Tuning a nanobody against a HEPN domain

The target is a HEPN domain-containing protein, and its sequence here may cover just one domain: MDNAKFAETRQWLIKSQRDLKAAYVLLINNEESLLDAVVYHCQQAAEKALKAYLTYQEQVVKKTHDLDVLLDICSLFEPGFHDLKDIADTLTPYATEFRYPGDVIEPERSEAEEALEMATLVLDFVIQKLPSEFDRE

The binder is a nanobody (VHH) that starts as: QVQLVESGGGLVQAGGSLRLSCAASGSTISNYGVGWYRQAPGKERELVAAILVSVGITYYADSVKGRFTISRDNAKNTVYLQMNSLKPEDTAVYYCAAERFAPGLKYWGQGTQVTVSS

Predicted starting complex, target first:
């Protein structure tokens, strides 16, 4: 891996960690009016973690929010990514707004809590499959 | 199922330092968020710092940013709070809590007293 791809991998991880932090901070401070933001950030954290892995594997990173698409490619290098399929199915819809004029669809707190655990697991799995120089201090 | 024991509290002069430990037993806390809370007499318990143990993501309340550092030692199943530049306003009982959100589980320690004299 050249220095440019290594630096890009690190940038994807940093952005993933920032999204996960945003979700975590909102939940531990009991921001009930922002649960849609929590689940959005959880999806983004997972997406960027998978993109970090693909960048490390020197793959073309598709411009998609569909975690199954990213996960299928990751699985070619590490079969353990297949175990994250249910997480990908749950988080993918959170990237897009389901709200239309006149209708409001809000996640329940339990859904946001589950999303945080799922996104944390994805990021942790990616970090474990990368060389230790990508670990956070 | 998780038991938490805080230690490291005591009396210290303003400007001094202390390191608190939150030792967990019964189960690993690697899948938990661990928070340090404090409660001064007559006040509500407030979150001071927190860490998502598996990924090392941290949070700090504004009142302690730059002075306190939360960290983990997975081998010892322990979370630490390094407290520097202590102020009399930091005087409180400090509690650690280990929390999972799904399912919603939260375990508290018994607390350790920190007293900062002016």

The site spans two helical stretches of the target, Gln17 to Asn29 and Glu113 to Gln128, and the tail around Arg136. Numbering is sequential along each chain, not by an antibody scheme. All mutations are in the binder, and residues numbered 30 to 104 below are the binder's, the others the target's. All structures and outcomes are computed, so real binding may differ. Each round builds on, and is compared with, the best design so far.

What does L52K + F101K do? Result: it is predicted to weaken binding greatly. In the starting design, Leu52 in CDR2 rests on the target's Leu20 and Tyr24, and Phe101 in CDR3 on Glu113 and Leu116. The variant has no reliable pose, perhaps because charged lysines suit these partly nonpolar surfaces poorly.

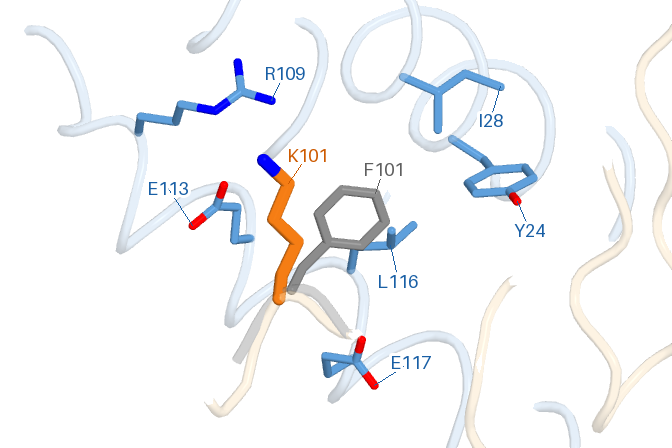
F101K laid onto the earlier pose near the target's Glu113, Leu116 and Glu117, with the old side chain gray, the new one orange and target residues blue. In every panel, a dashed line is a polar contact in that particular model; only those that persist from model to model count as bonds in the text.

How does V55Y + F101L fare? Result: the model predicts much weaker binding. Val55 in CDR2 had fitted against the target's Thr120, Leu123 and Asp124, where tyrosine may be too bulky. With no trustworthy pose and Phe101 also replaced, the cause is uncertain.

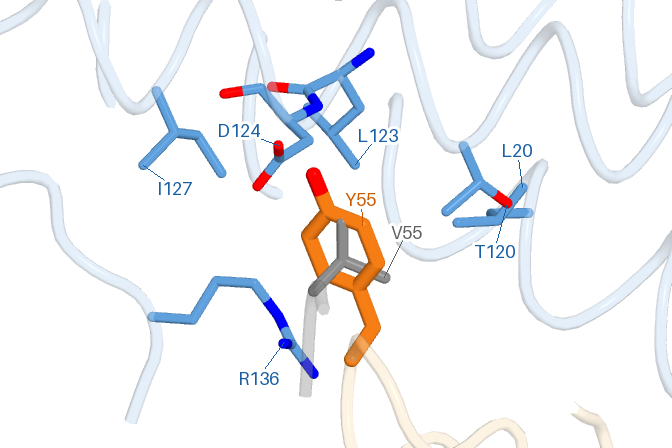
V55Y beside the target's Thr120, Leu123 and Asp124.

What about R100H + G104K, both in CDR3? Result: the pair is predicted to strengthen binding. His100 lies against the target's Glu117, replacing arginine's salt bridge. Where glycine made no steady contact, Lys104 forms a salt bridge with Glu113, though it also nears the like-charged Arg109. The new ion pair may help, but neither mutation is tested alone. Both are kept.

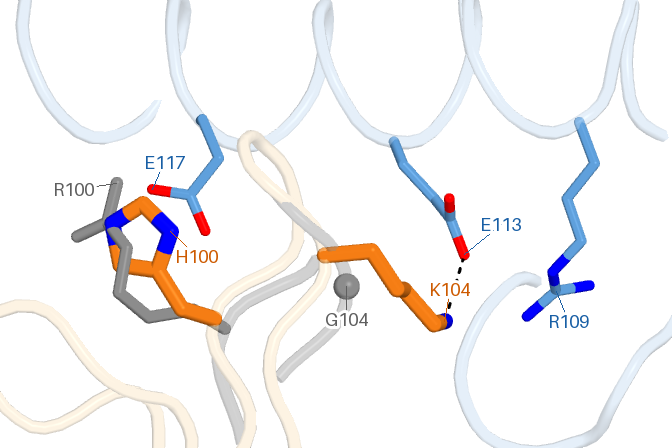
R100H + G104K with the target's Arg109, Glu113 and Glu117.

What happens with S30Y in CDR1? Result: predicted binding strengthens. Serine had no stable contact, whereas Tyr30 lies against the target's Asp124 and hydrogen-bonds to it. The longer side chain probably bridges a gap that serine could not. Tyr30 is carried forward.

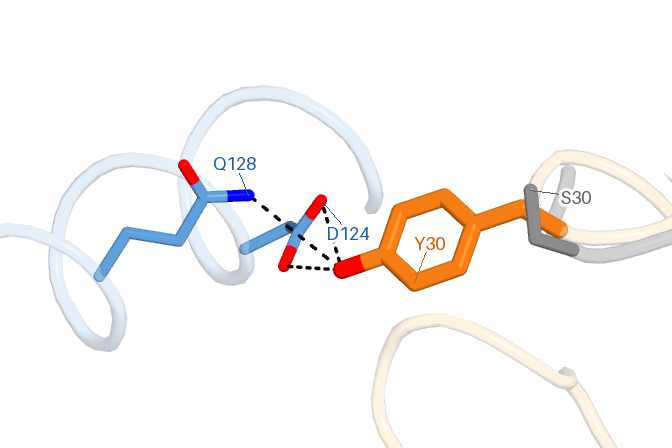
S30Y near the target's Asp124 and Gln128.

And Y30G? Result: this is predicted to weaken binding. Glycine gives up both the packing and the hydrogen bond at the target's Asp124, supporting the idea that the side chain matters here. Tyr30 stays.

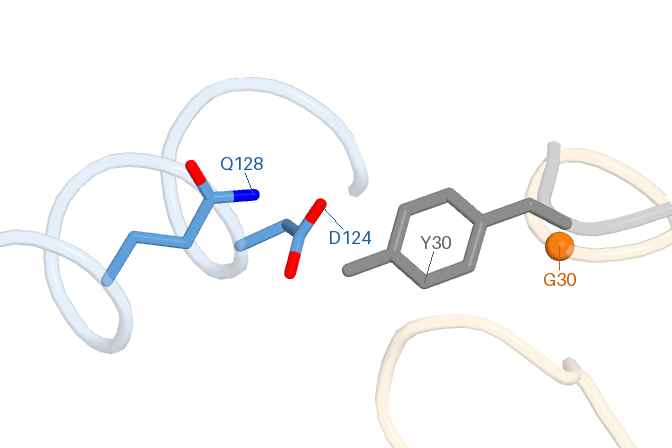
Y30G near the target's Asp124 and Gln128.

What follows from G56S + A102L? Result: stronger binding is predicted. In CDR2, Gly56 only grazed the target's Arg136, while Ser56 makes a backbone hydrogen bond to it. In CDR3, Ala102 touched Glu114; Leu102 also covers Glu117 and Met118 and makes a backbone hydrogen bond to Glu117. Leucine plausibly fills more of the helix surface, though either mutation could account for the gain. Both join the best design so far.

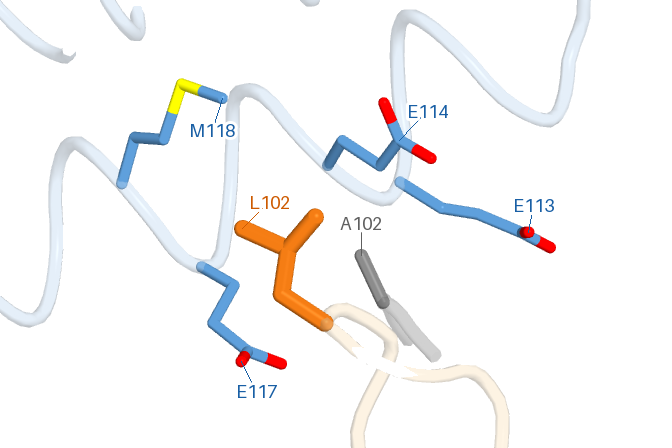
A102L against the target's Glu114, Glu117 and Met118.

How does L52R + F101L compare? Result: it is predicted to weaken binding sharply. Arg52 gains a salt bridge with the target's Glu117 and still touches Tyr24, but loses leucine's contacts with Leu20 and Leu116. Leu101 retains only Glu113, and the backbone hydrogen bonds from positions 101 and 102 to Glu117 disappear. One salt bridge apparently cannot cover these losses.

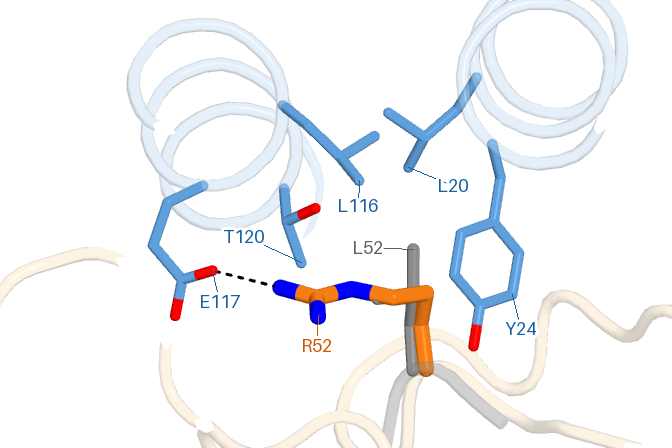
L52R among the target's Leu20, Tyr24, Leu116 and Glu117.

What does S56D do? Result: predicted binding is essentially unchanged. Asp56 merely brushes the target's Glu137, and the backbone hydrogen bonds from positions 55 and 56 to Arg136 are lost. Those bonds may therefore contribute little. Ser56 is retained.

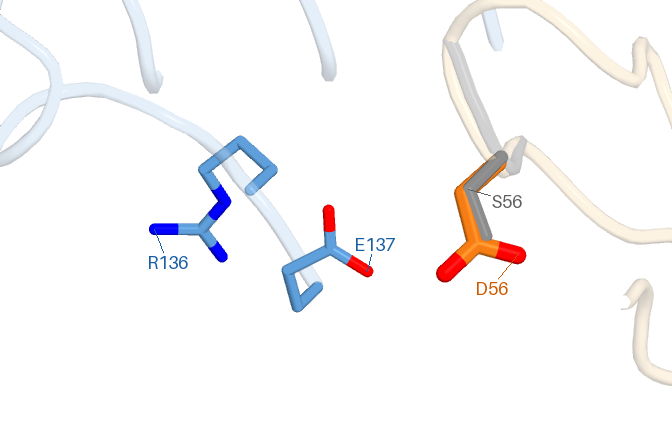
S56D near the target's Arg136 and Glu137.

What about L52F + S54T in CDR2? Result: a large weakening of binding is predicted. Leu52 had nestled among the target's Leu20, Tyr24 and Leu116, and Ser54 against Asp124. Both replacements are bigger and might crowd the interface, but the pose is too uncertain to tell.

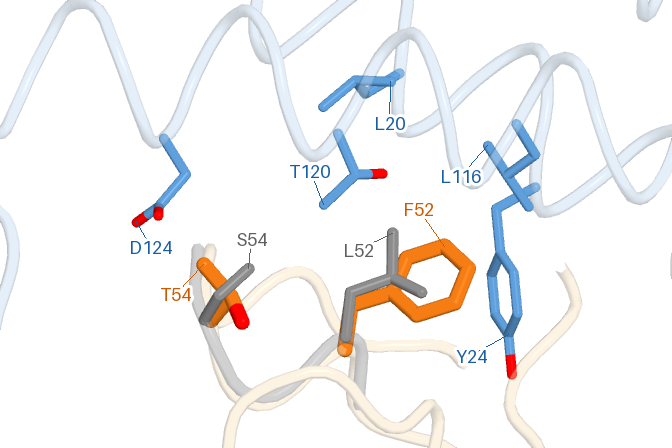
L52F + S54T with the target's Leu20, Tyr24, Leu116 and Asp124.

How does Y30N fare? Result: it is expected to weaken binding. Asparagine can form hydrogen bonds, yet it hardly reaches the target's Asp124, and Ser56 also loses its bond to Arg136. Polarity without tyrosine's length and ring seems insufficient.

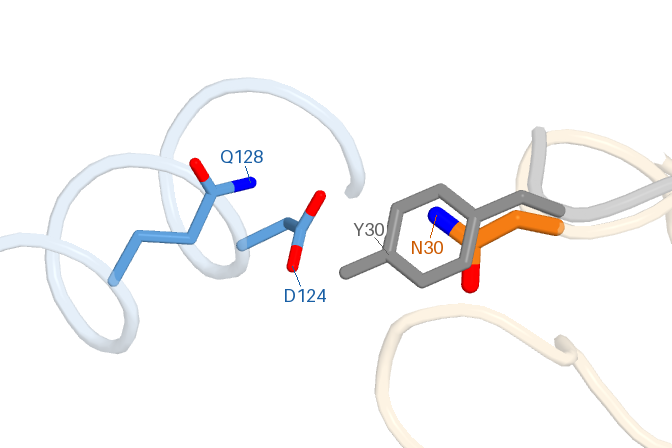
Y30N near the target's Asp124 and Gln128.

What happens with A50G + L52V in CDR2? Result: predicted binding becomes far weaker. Gly50 all but loses alanine's contact with the target's Tyr24. Val52 touches Tyr24 and Thr120 but no longer Leu20 or Leu116, and Thr58 loses its backbone hydrogen bond to Lys21. The smaller pair probably leaves this nonpolar patch underfilled.

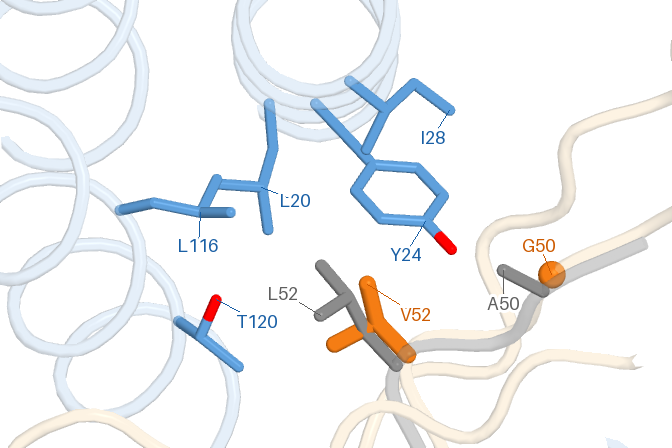
A50G + L52V facing the target's Leu20, Tyr24, Leu116 and Thr120.

What does F101K do alone? Result: it is predicted to weaken binding severely. Phe101 had lain along the target's Glu113 and Glu117, with a backbone hydrogen bond to the latter. Lysine would seem to complement these acids, yet no dependable pose emerges, suggesting that the ring matters more here than charge.

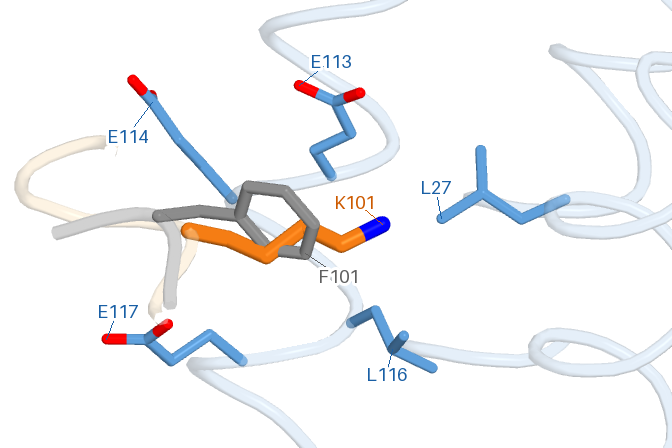
F101K laid onto the earlier pose near the target's Glu113, Leu116 and Glu117.

And I57Y + H100R? Result: much weaker binding is predicted. Ile57 in CDR2 had sat against the target's Gln17, Leu20 and Lys21, and His100 against Glu117. The model cannot place the variant with confidence. Tyrosine may be too large, but its effect cannot be separated from arginine's.

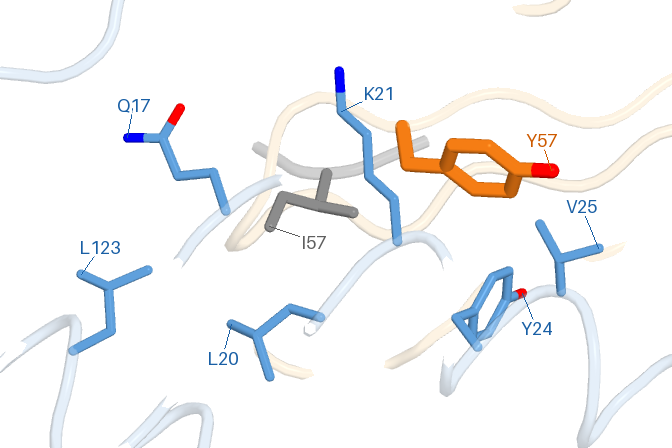
I57Y near the target's Gln17, Leu20 and Lys21.

What follows from Y30N + S56R? Result: predicted binding stays about level. Asn30 again scarcely meets the target's Asp124. Arg56 trades serine's bond to Arg136 for a salt bridge with Asp135 and a hydrogen bond to its backbone. Since Y30N alone was unfavorable, arginine may be compensating. Neither mutation is kept.

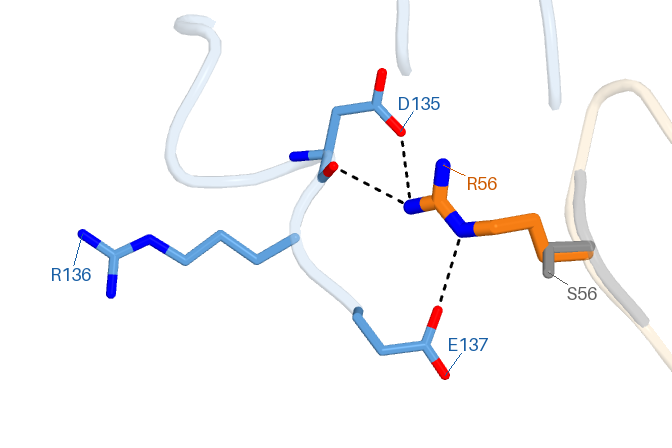
S56R beside the target's Asp135, Arg136 and Glu137.

How does F101L fare alone? Result: it is predicted to weaken binding greatly. Leu101 preserves the contacts with the target's Glu113 and Glu117, including the backbone hydrogen bond, although Leu52 slips off Leu116. These contacts hardly explain so large a drop; the flat ring may fit in a way leucine cannot. This mutation could also account for much of the loss in the earlier pairs containing it.

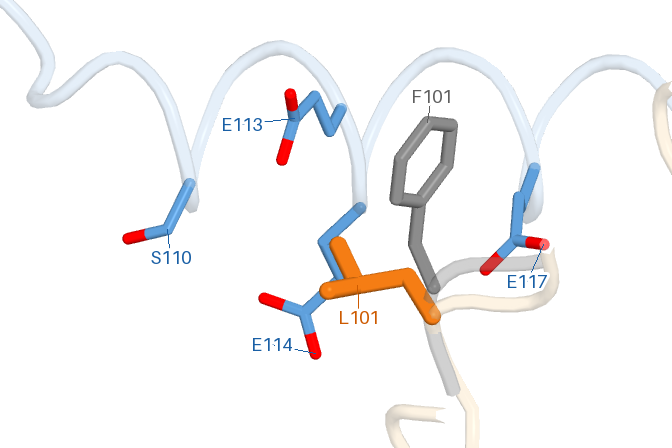
F101L against the target's Glu113 and Glu117.

What about E99D + H100R in CDR3? Result: the model predicts far weaker binding and finds no reliable pose. Glu99 had no lasting target contact, while His100 touched the target's Glu117. Arg100 formed a salt bridge there in the starting design, so the contacts leave the loss unexplained. A change in loop shape is one possibility.

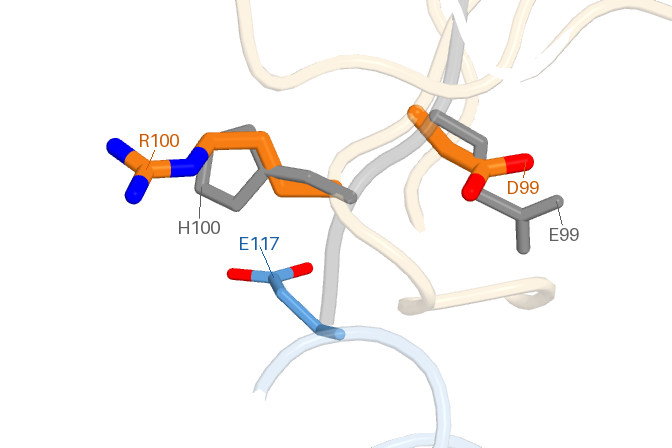
E99D + H100R laid onto the earlier pose near the target's Glu117.

The best design overall carries S30Y + G56S + R100H + A102L + G104K. It has a confidently modelled interface and is predicted to bind far more strongly than the start. Its sequence is: QVQLVESGGGLVQAGGSLRLSCAASGSTIYNYGVGWYRQAPGKERELVAAILVSVSITYYADSVKGRFTISRDNAKNTVYLQMNSLKPEDTAVYYCAAEHFLPKLKYWGQGTQVTVSS

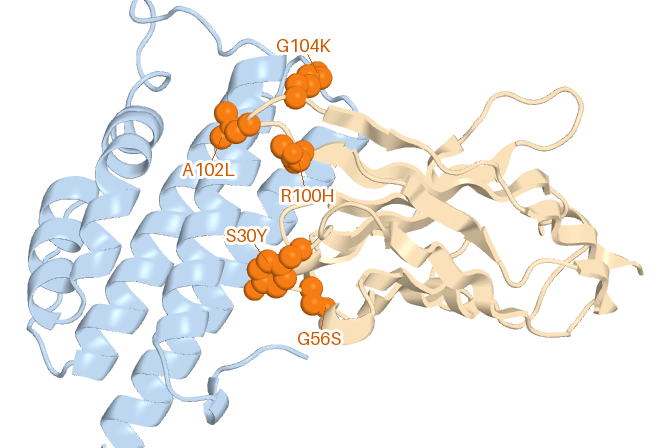
The final complex, with the target pale blue, the binder pale orange and side chains that differ from the start as orange spheres.

For this target, the predictions favor a snug, largely nonpolar CDR2: Ala50 and Leu52 at the target's patch of Leu20, Tyr24 and Leu116, flanked by Val55 and Ile57. Every variant that altered these fared much worse, though always with two mutations at once. Tyr59 and the framework's Leu47 cover the target's Ile28, but were never varied.

The clearest preferences are for aromatic rings: Phe101 along the target's Glu113 and Glu117, and Tyr30 reaching Asp124. Around Phe101, the predictions favor His100, a nonpolar Leu102 extending to Met118, and a positive Lys104 paired with Glu113, each gained as part of a pair. Position 56 appears tolerant of different polar side chains. The changes to avoid are shortening residue 30, resizing or charging the CDR2 core, and replacing Phe101, even with a lysine that seems to match the acidic helix.